The starting design is a 72-residue minibinder that lays two helices across its target, a DUF7674 domain-containing protein from Gemmatimonas aurantiaca. All structures and binding outcomes described here are predicted, not measured.

Target sequence: MLTTAEVMSKLQSIAPGFGEYWNDPENLFRADDGSFTFHGMFVEFSHYVREEFELLDEATRVQLFQFAEECAAHRQRSDTELSNAVYTCFIENLTNEPISAQIRSYLGPKSLALFDAWDNPAGPDAA

Starting binder sequence: LRRYVEFLFEQFEHLSELGARVLEAYRAGDEEAFLDLFQRYIHFAAILEAAAEKAERLVRRDIREGRFGEER

Computed backbone of the complex, before any changes:
Amino acid sequence: MLTTAEVMSKLQSIAPGFGEYWNDPENLFRADDGSFTFHGMFVEFSHYVREEFELLDEATRVQLFQFAEECAAHRQRSDTELSNAVYTCFIENLTNEPISAQIRSYLGPKSLALFDAWDNPAGPDAA
Amino acid sequence: LRRYVEFLFEQFEHLSELGARVLEAYRAGDEEAFLDLFQRYIHFAAILEAAAEKAERLVRRDIREGRFGEER
Repeated sequence: MLTTAEVMSKLQSIAPGFGEYWNDPENLFRADDGSFTFHGMFVEFSHYVREEFELLDEATRVQLFQFAEECAAHRQRSDTELSNAVYTCFIENLTNEPISAQIRSYLGPKSLALFDAWDNPAGPDAA
Repeated sequence: LRRYVEFLFEQFEHLSELGARVLEAYRAGDEEAFLDLFQRYIHFAAILEAAAEKAERLVRRDIREGRFGEER
């Protein structure tokens, strides 16, 4: 039942610094007419978190990953788009980064299971 | 702009990783995993195509203005 506008508002409320990333005219994941999707917003949010995680205070880290866990659990009828965007564009994008080990301790149970499955070298790292 | 372009190409690397898992599911005969992963691949690919089109427009702007590859 969450809309793209509601989720965007929540992300910027939790992490006000995300507004600078999202509203940058060079942000590739917002269309020129201002439109966006769940997938685009979570790609750019992952960009923000990857760059800024070490500067975020503890409360912000806890809240953003708690909200991401709620979004990941949000699967009702035809409303799987939000959870799929969180899986594909956010959680998977946070694996295999210098900050990944620190992030792992903040993940809720659904996010952690996905993170560990993707970060497991048996998959994309099987090389 | 340079930072955003670099991030875009990292996202294409992630798409390739997702594609490898799609292919893996196909080869294993795992219909449910294949359909789930392929749907995710299709949606992610569409987002990256749109982002790449915007990136091309911005890079062309920077070339016209004499700053290709700048913006550390």

On the binder's first helix, Y4 meets the target loop around D24 and L28, F7 lies against target F29, V43, H47 and R50, and H14, L18 and R21 gather around target W118. On the second helix, R40 pairs with target E92, H43 rests on target H39, and F44 covers target T88 and C89. Binder residues from I47 to R61 then run back along the target loop.

The first variant, F7Y/H43E, is predicted to strengthen binding. Binder Y7 keeps the phenylalanine's contacts and adds hydrogen bonds to target S46 and the backbone of V43 and H47. Binder E43 stays against target H39 and now hydrogen bonds to it and to N84. Both substitutions plausibly satisfy nearby polar groups, though their contributions cannot be separated. Both enter the working design.

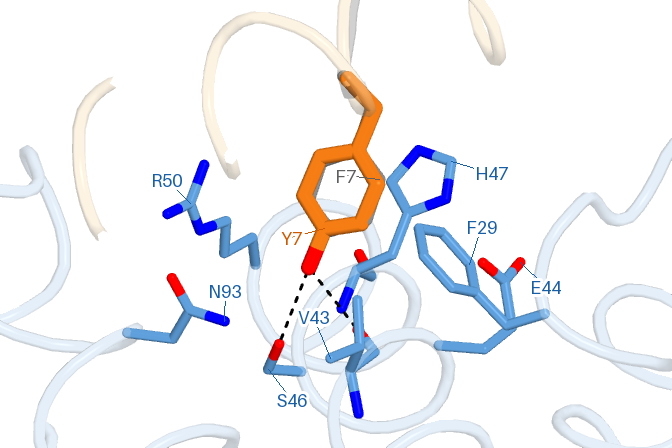
Binder F7Y, with the old side chain in gray, the new one in orange, and target residues including V43, S46, H47 and R50 in blue. Dashes in these pictures mark polar contacts in a single prediction; the description keeps to bonds found in a majority of the models.

A20L leaves predicted affinity essentially unchanged. Neither alanine nor leucine at this first-helix position makes lasting contact with the target, so the added hydrophobic bulk appears to have no partner. A20 is retained.

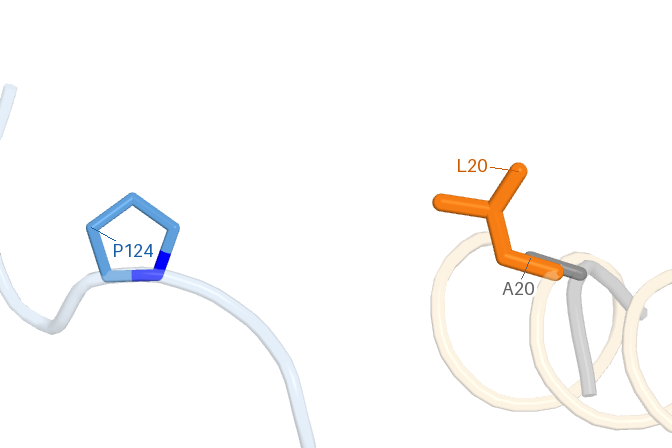
Binder A20L, shown with target P124.

L48Q, on the second helix, is predicted to be tolerated, without gain. Leucine lies against target F29, whereas glutamine only grazes it. Elsewhere, binder L1 loses its hold on target E26, and binder E10 and D62 approach like charges on the target. The leucine contact seems dispensable, but the working design stays as it is.

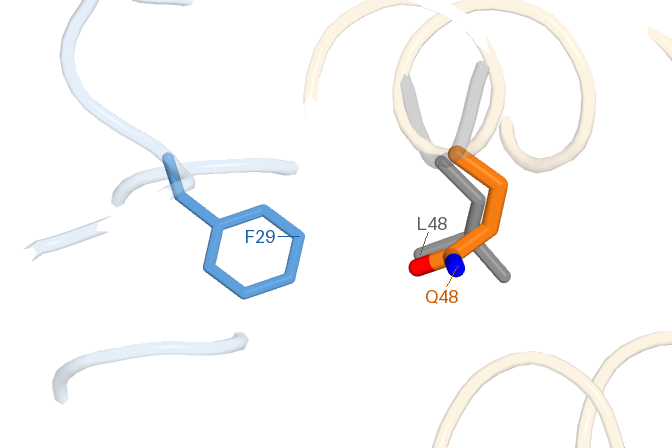
Binder L48Q beside target F29.

With Y4Q, predicted affinity rises. In the working design, the tyrosine touches target D24, E26, N27, L28 and H47, but lacks the hydrogen bond to D24 that it had at the start. Glutamine makes that bond while staying against E26 and L28. A slimmer, flexible hydrogen-bond donor may suit this acidic loop better than a broad ring. Q4 is carried forward.

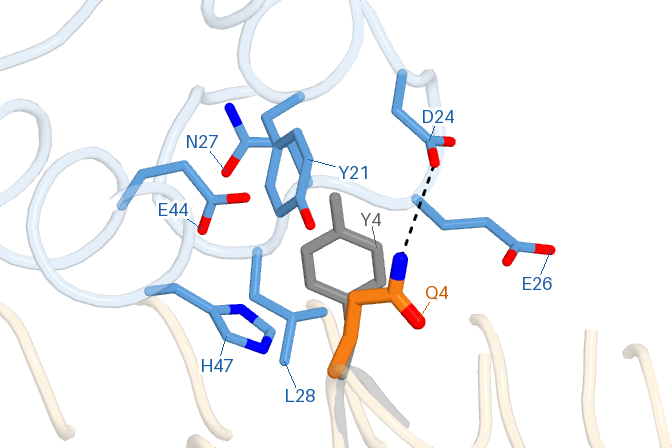
Binder Y4Q among target residues including D24, E26, N27 and L28.

L8N/R40A is predicted to weaken binding severely and is discarded. Binder N8 still meets target L28, but sets a polar amide against a hydrophobic side chain. Binder A40 gives up the arginine's salt bridge to target E92, hydrogen bond to T88 and contact with N84. Binder H14 also loses contacts with target T88 and W118. Either substitution, or both, could account for the large drop.

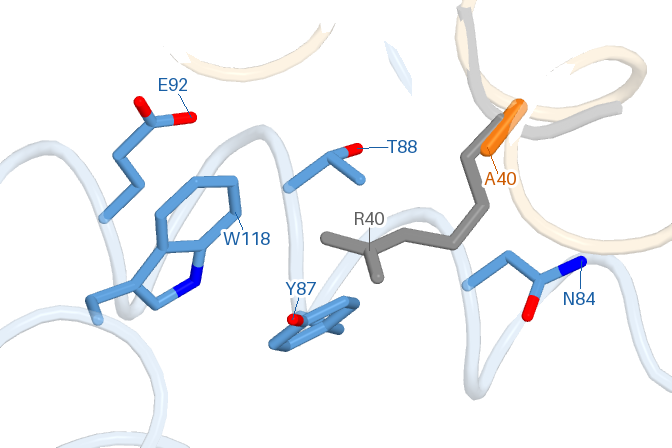
Binder R40A with target N84, Y87, T88, E92 and W118.

E43L/A51M comes out behind in the prediction. Leucine cannot make the glutamate's hydrogen bonds and only brushes target H39 and N84. Binder M51 keeps the alanine's contact with target F29 but loses L28, and binder Q4 trades target D24 for other partners. Lost polar contacts and crowding at the loop are both plausible causes. Neither substitution is kept.

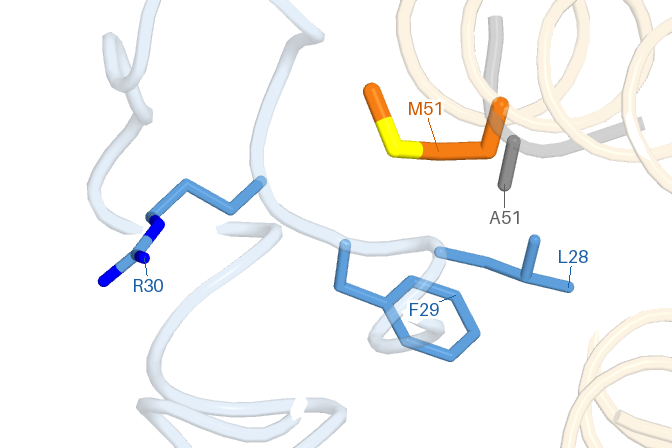
Binder A51M beside target L28, F29 and R30.

E43W makes no appreciable difference to predicted binding. The hydrogen bonds to target H39 and N84 disappear, but the indole lies against both residues and reaches E81. Broad surface contact can apparently stand in for the polar bonds, so a negative charge is not essential here. The working design keeps E43.

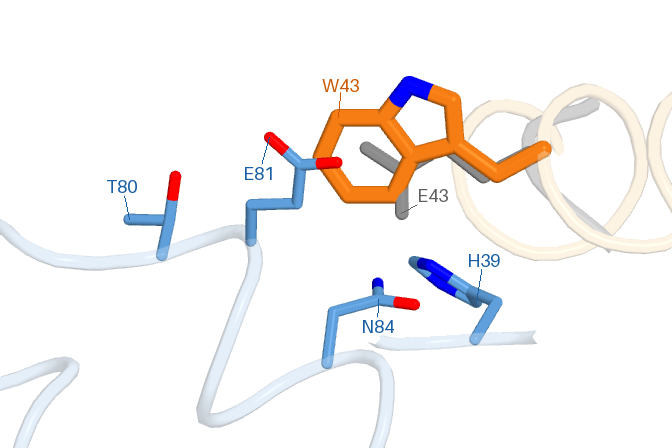
Binder E43W with target H39, T80, E81 and N84.

For L1R/L8F/E43K/L48V, predicted affinity falls. Binder R1 exchanges a backbone hydrogen bond to target E26 for a salt bridge, and binder K43 pairs with target E81 while forfeiting the hydrogen bonds to H39 and N84. Binder F8 scarcely reaches target L28, and binder V48 loses target F29. The new charge pairs seem not to offset the lost packing and hydrogen bonds, and the variant is set aside.

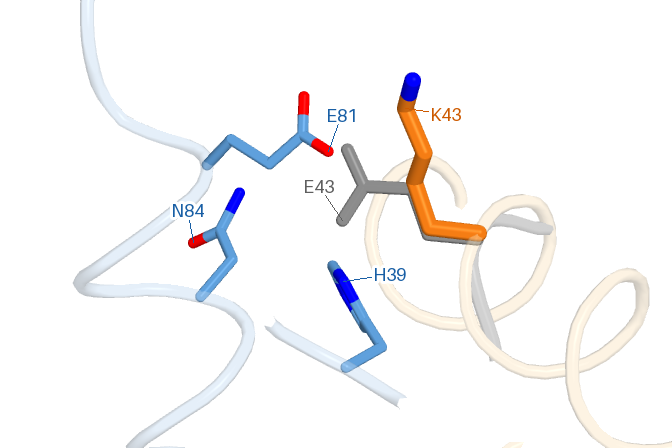
Binder E43K with target H39, E81 and N84.

Q39R is neutral in the prediction. Glutamine and arginine alike only skim target N84 from the second helix, and the added charge finds no partner. The substitution is not adopted from this variant.

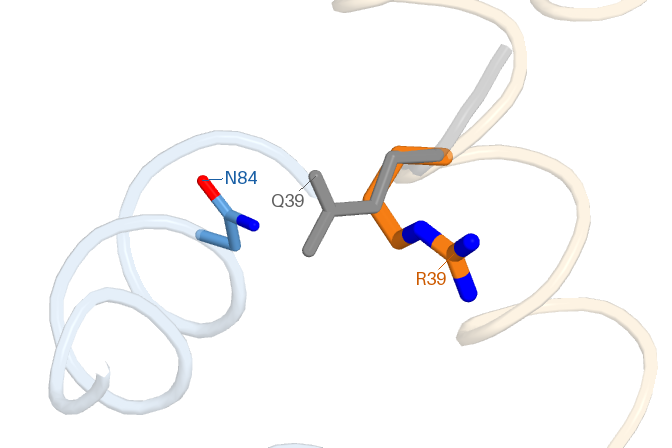
Binder Q39R near target N84.

Q4E/Y7E/L18I/K54A is predicted to diminish binding. Binder E4 brings negative charge close to target D24 and E26. Binder E7 forms a salt bridge with target R50 but abandons V43, S46 and H47, while binder E10 loses its own bridge to that arginine. Binder A54 cannot replace the lysine's hydrogen bonds to the backbone of target P25, N27 and R30, whereas binder I18 preserves contact with target W118. Several of these changes could be responsible, and none is kept.

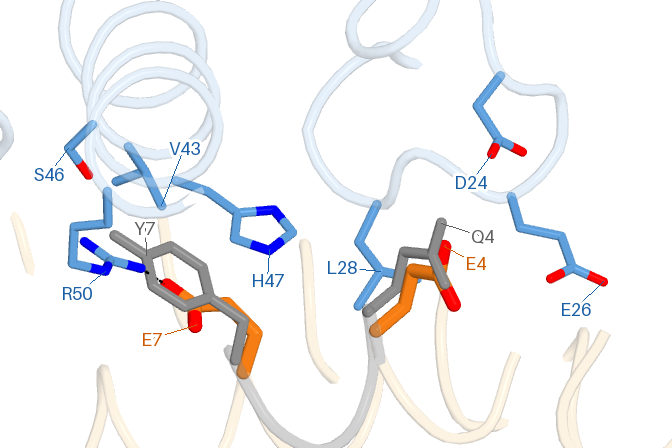
Binder Y7E and Q4E with target residues including D24, E26, H47 and R50.

Q39R/R40K/I47A/V59I comes out ahead in the prediction and becomes the working design. The contacts do not explain why. Binder K40 stays against target N84 but loses the arginine's bonds to T88 and E92, and binder A47 retains only a light touch on target F29 and H39. Binder R39 remains marginal, and position 59 has no lasting target contact before or after. The result does suggest that a salt bridge from binder position 40 is not required.

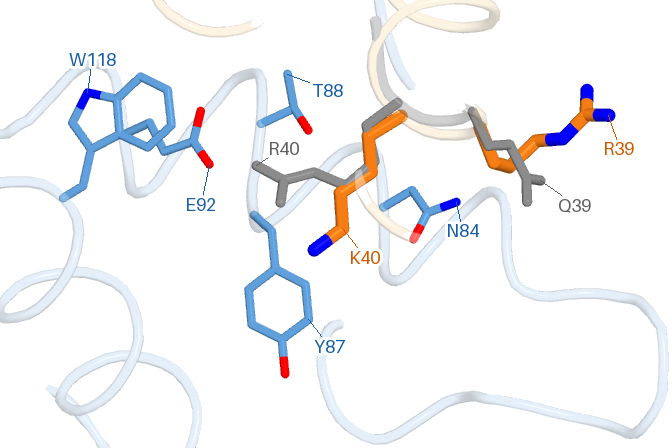
Binder R40K and Q39R with target residues including N84, T88 and E92.

Y7F/E43G is predicted to be damaging and is dropped. Binder F7 keeps the ring contacts and adds target F29, but lacks the hydroxyl for bonding to S46. Binder G43, with no side chain, loses the bonds to target H39 and N84. This is the same pair of positions as in the first variant, and again their effects cannot be told apart.

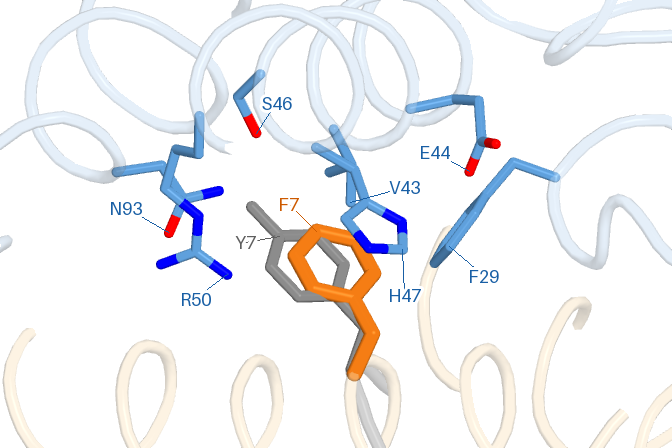
Binder Y7F among target residues including F29, V43, S46 and H47.

Predicted affinity holds steady with R39E. Glutamate hydrogen bonds to target T80 and N84, where arginine made only glancing contact with N84. Bonds at the rim of an interface may do little more than replace bonds to water. R39 stays.

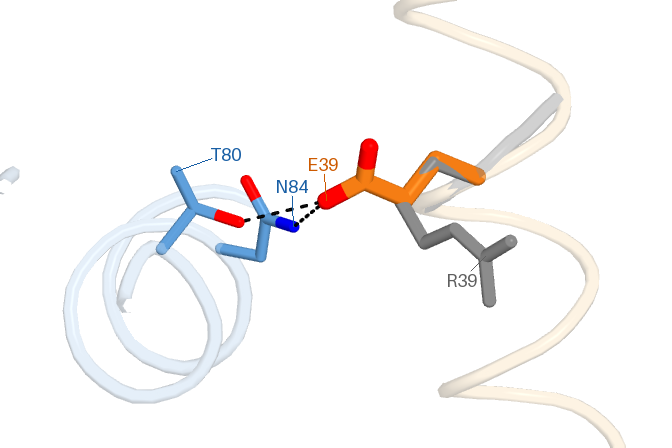
Binder R39E with target T80 and N84.

E17Y/L48A comes out level in the prediction and is not carried forward. Binder Y17 settles against target W118 and P121, extending the glutamate's faint contact, while binder A48 largely withdraws from target F29. A gain and a loss may cancel, or both may be minor, as the tolerance of L48Q hints.

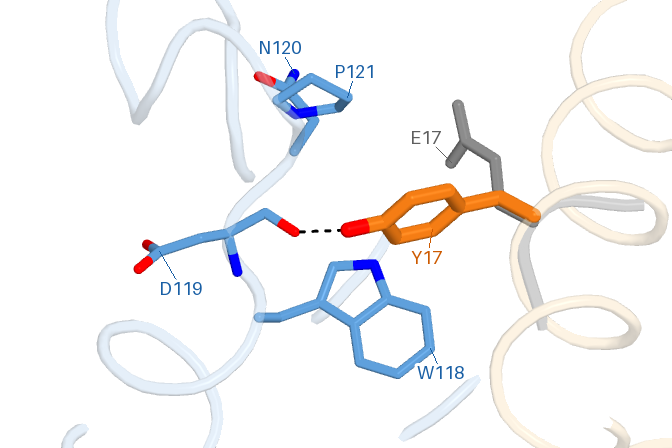
Binder E17Y with target W118, D119, N120 and P121.

R72K, at the binder's C-terminus, is predicted to be tolerated, with no advantage. Lysine preserves both the positive charge and the salt bridge to target E26. The working design keeps arginine.

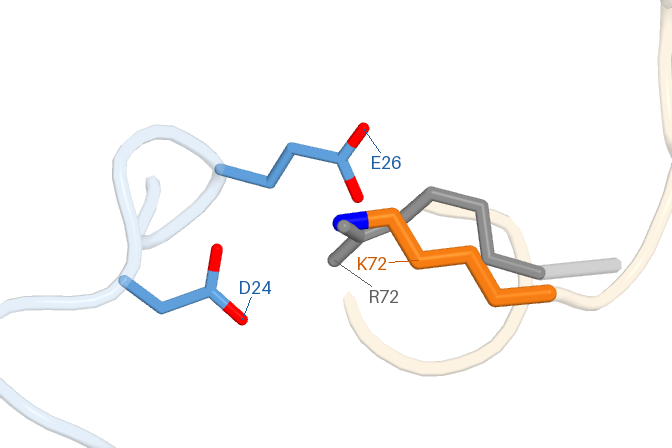
Binder R72K near target D24 and E26.

R72E leaves predicted binding about where it was and is not adopted. The salt bridge to target E26 is lost, and glutamate finds no stable partner. A flexible tail can probably turn away from the acidic loop at little cost, which implies that the bridge contributes little.

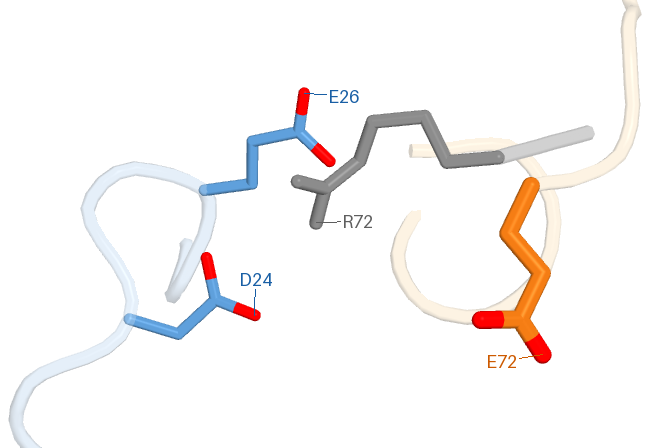
Binder R72E, shown with target D24 and E26.

Y7S/R21H is predicted to weaken binding. Serine loses all of the tyrosine's contacts with target V43, S46, H47 and R50. Binder H21 meets target G123 and P124, giving up the arginine's packing and backbone hydrogen bond at W118, and binder H14 also leaves that tryptophan. The first helix thus seems loosened at separate sites, and neither substitution is retained.

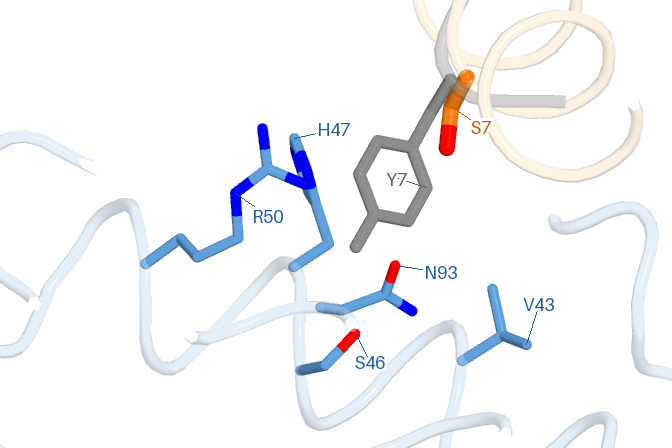
Binder Y7S with target V43, S46, H47, R50 and N93.

With L8F/E43Q, predicted affinity falls, and the working design is unchanged. Binder F8 meets target L28 as leucine did. Binder Q43 still touches target H39 and bonds to N84, but loses the hydrogen bond to H39. That loss, without a tryptophan's broad surface to compensate, may matter, as may a poorer fit of the ring at binder position 8.

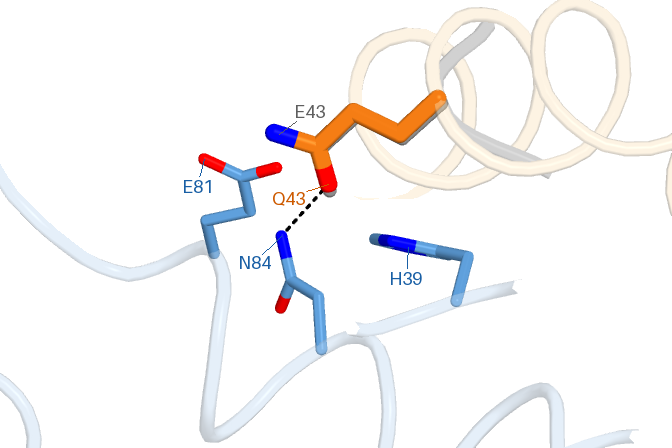
Binder E43Q with target H39, E81 and N84.

The best design overall carries Y4Q/F7Y/Q39R/R40K/H43E/I47A/V59I. It comes out far ahead of the starting design in the prediction, and its interface is modelled with confidence.

Final binder sequence: LRRQVEYLFEQFEHLSELGARVLEAYRAGDEEAFLDLFRKYIEFAAALEAAAEKAERLIRRDIREGRFGEER

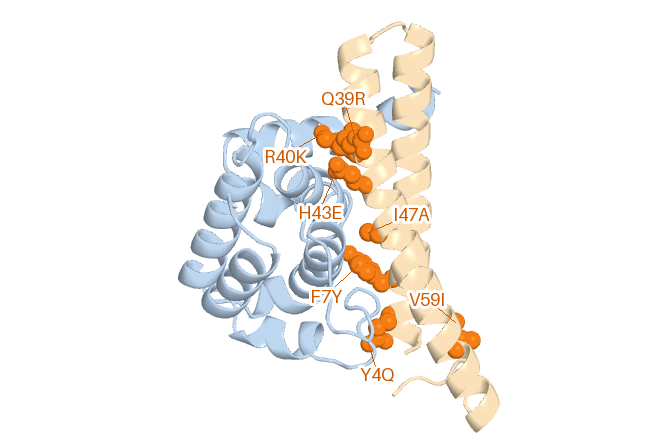
The final complex, with the target in pale blue, the binder in pale orange, and side chains that differ from the start as orange spheres.

Against this target, the predictions favor a binder that combines close packing with well-placed hydrogen bonds. The clearest preference is for glutamine over tyrosine at binder position 4, facing target D24, the only gain traced to a single substitution. Binder position 7 is best served by tyrosine, whose ring covers target V43, H47 and R50 while its hydroxyl can reach S46. Binder position 43 should engage target H39 and N84, through either glutamate's hydrogen bonds or tryptophan's broad face.

The favored designs also keep binder L8 and a small A51 against target L28, binder K54 on the target loop's backbone, binder R21 on target W118, and a long basic side chain at binder position 40 against target N84. These preferences are inferred from combined substitutions. Binder Q11, H14 and F44 hold contacts in the middle of the interface but are untested, whereas binder positions 20, 39, 48 and 72 accept the single substitutions tried with little predicted effect.

The predictions disfavor variants that remove the ring at binder position 7, put an acid at position 4, replace leucine at position 8, enlarge position 51, shorten positions 21 or 54, or cut position 40 to alanine, although each such change is seen only alongside others. Extra salt bridges and hydrogen bonds at the rim are not, by themselves, expected to improve binding.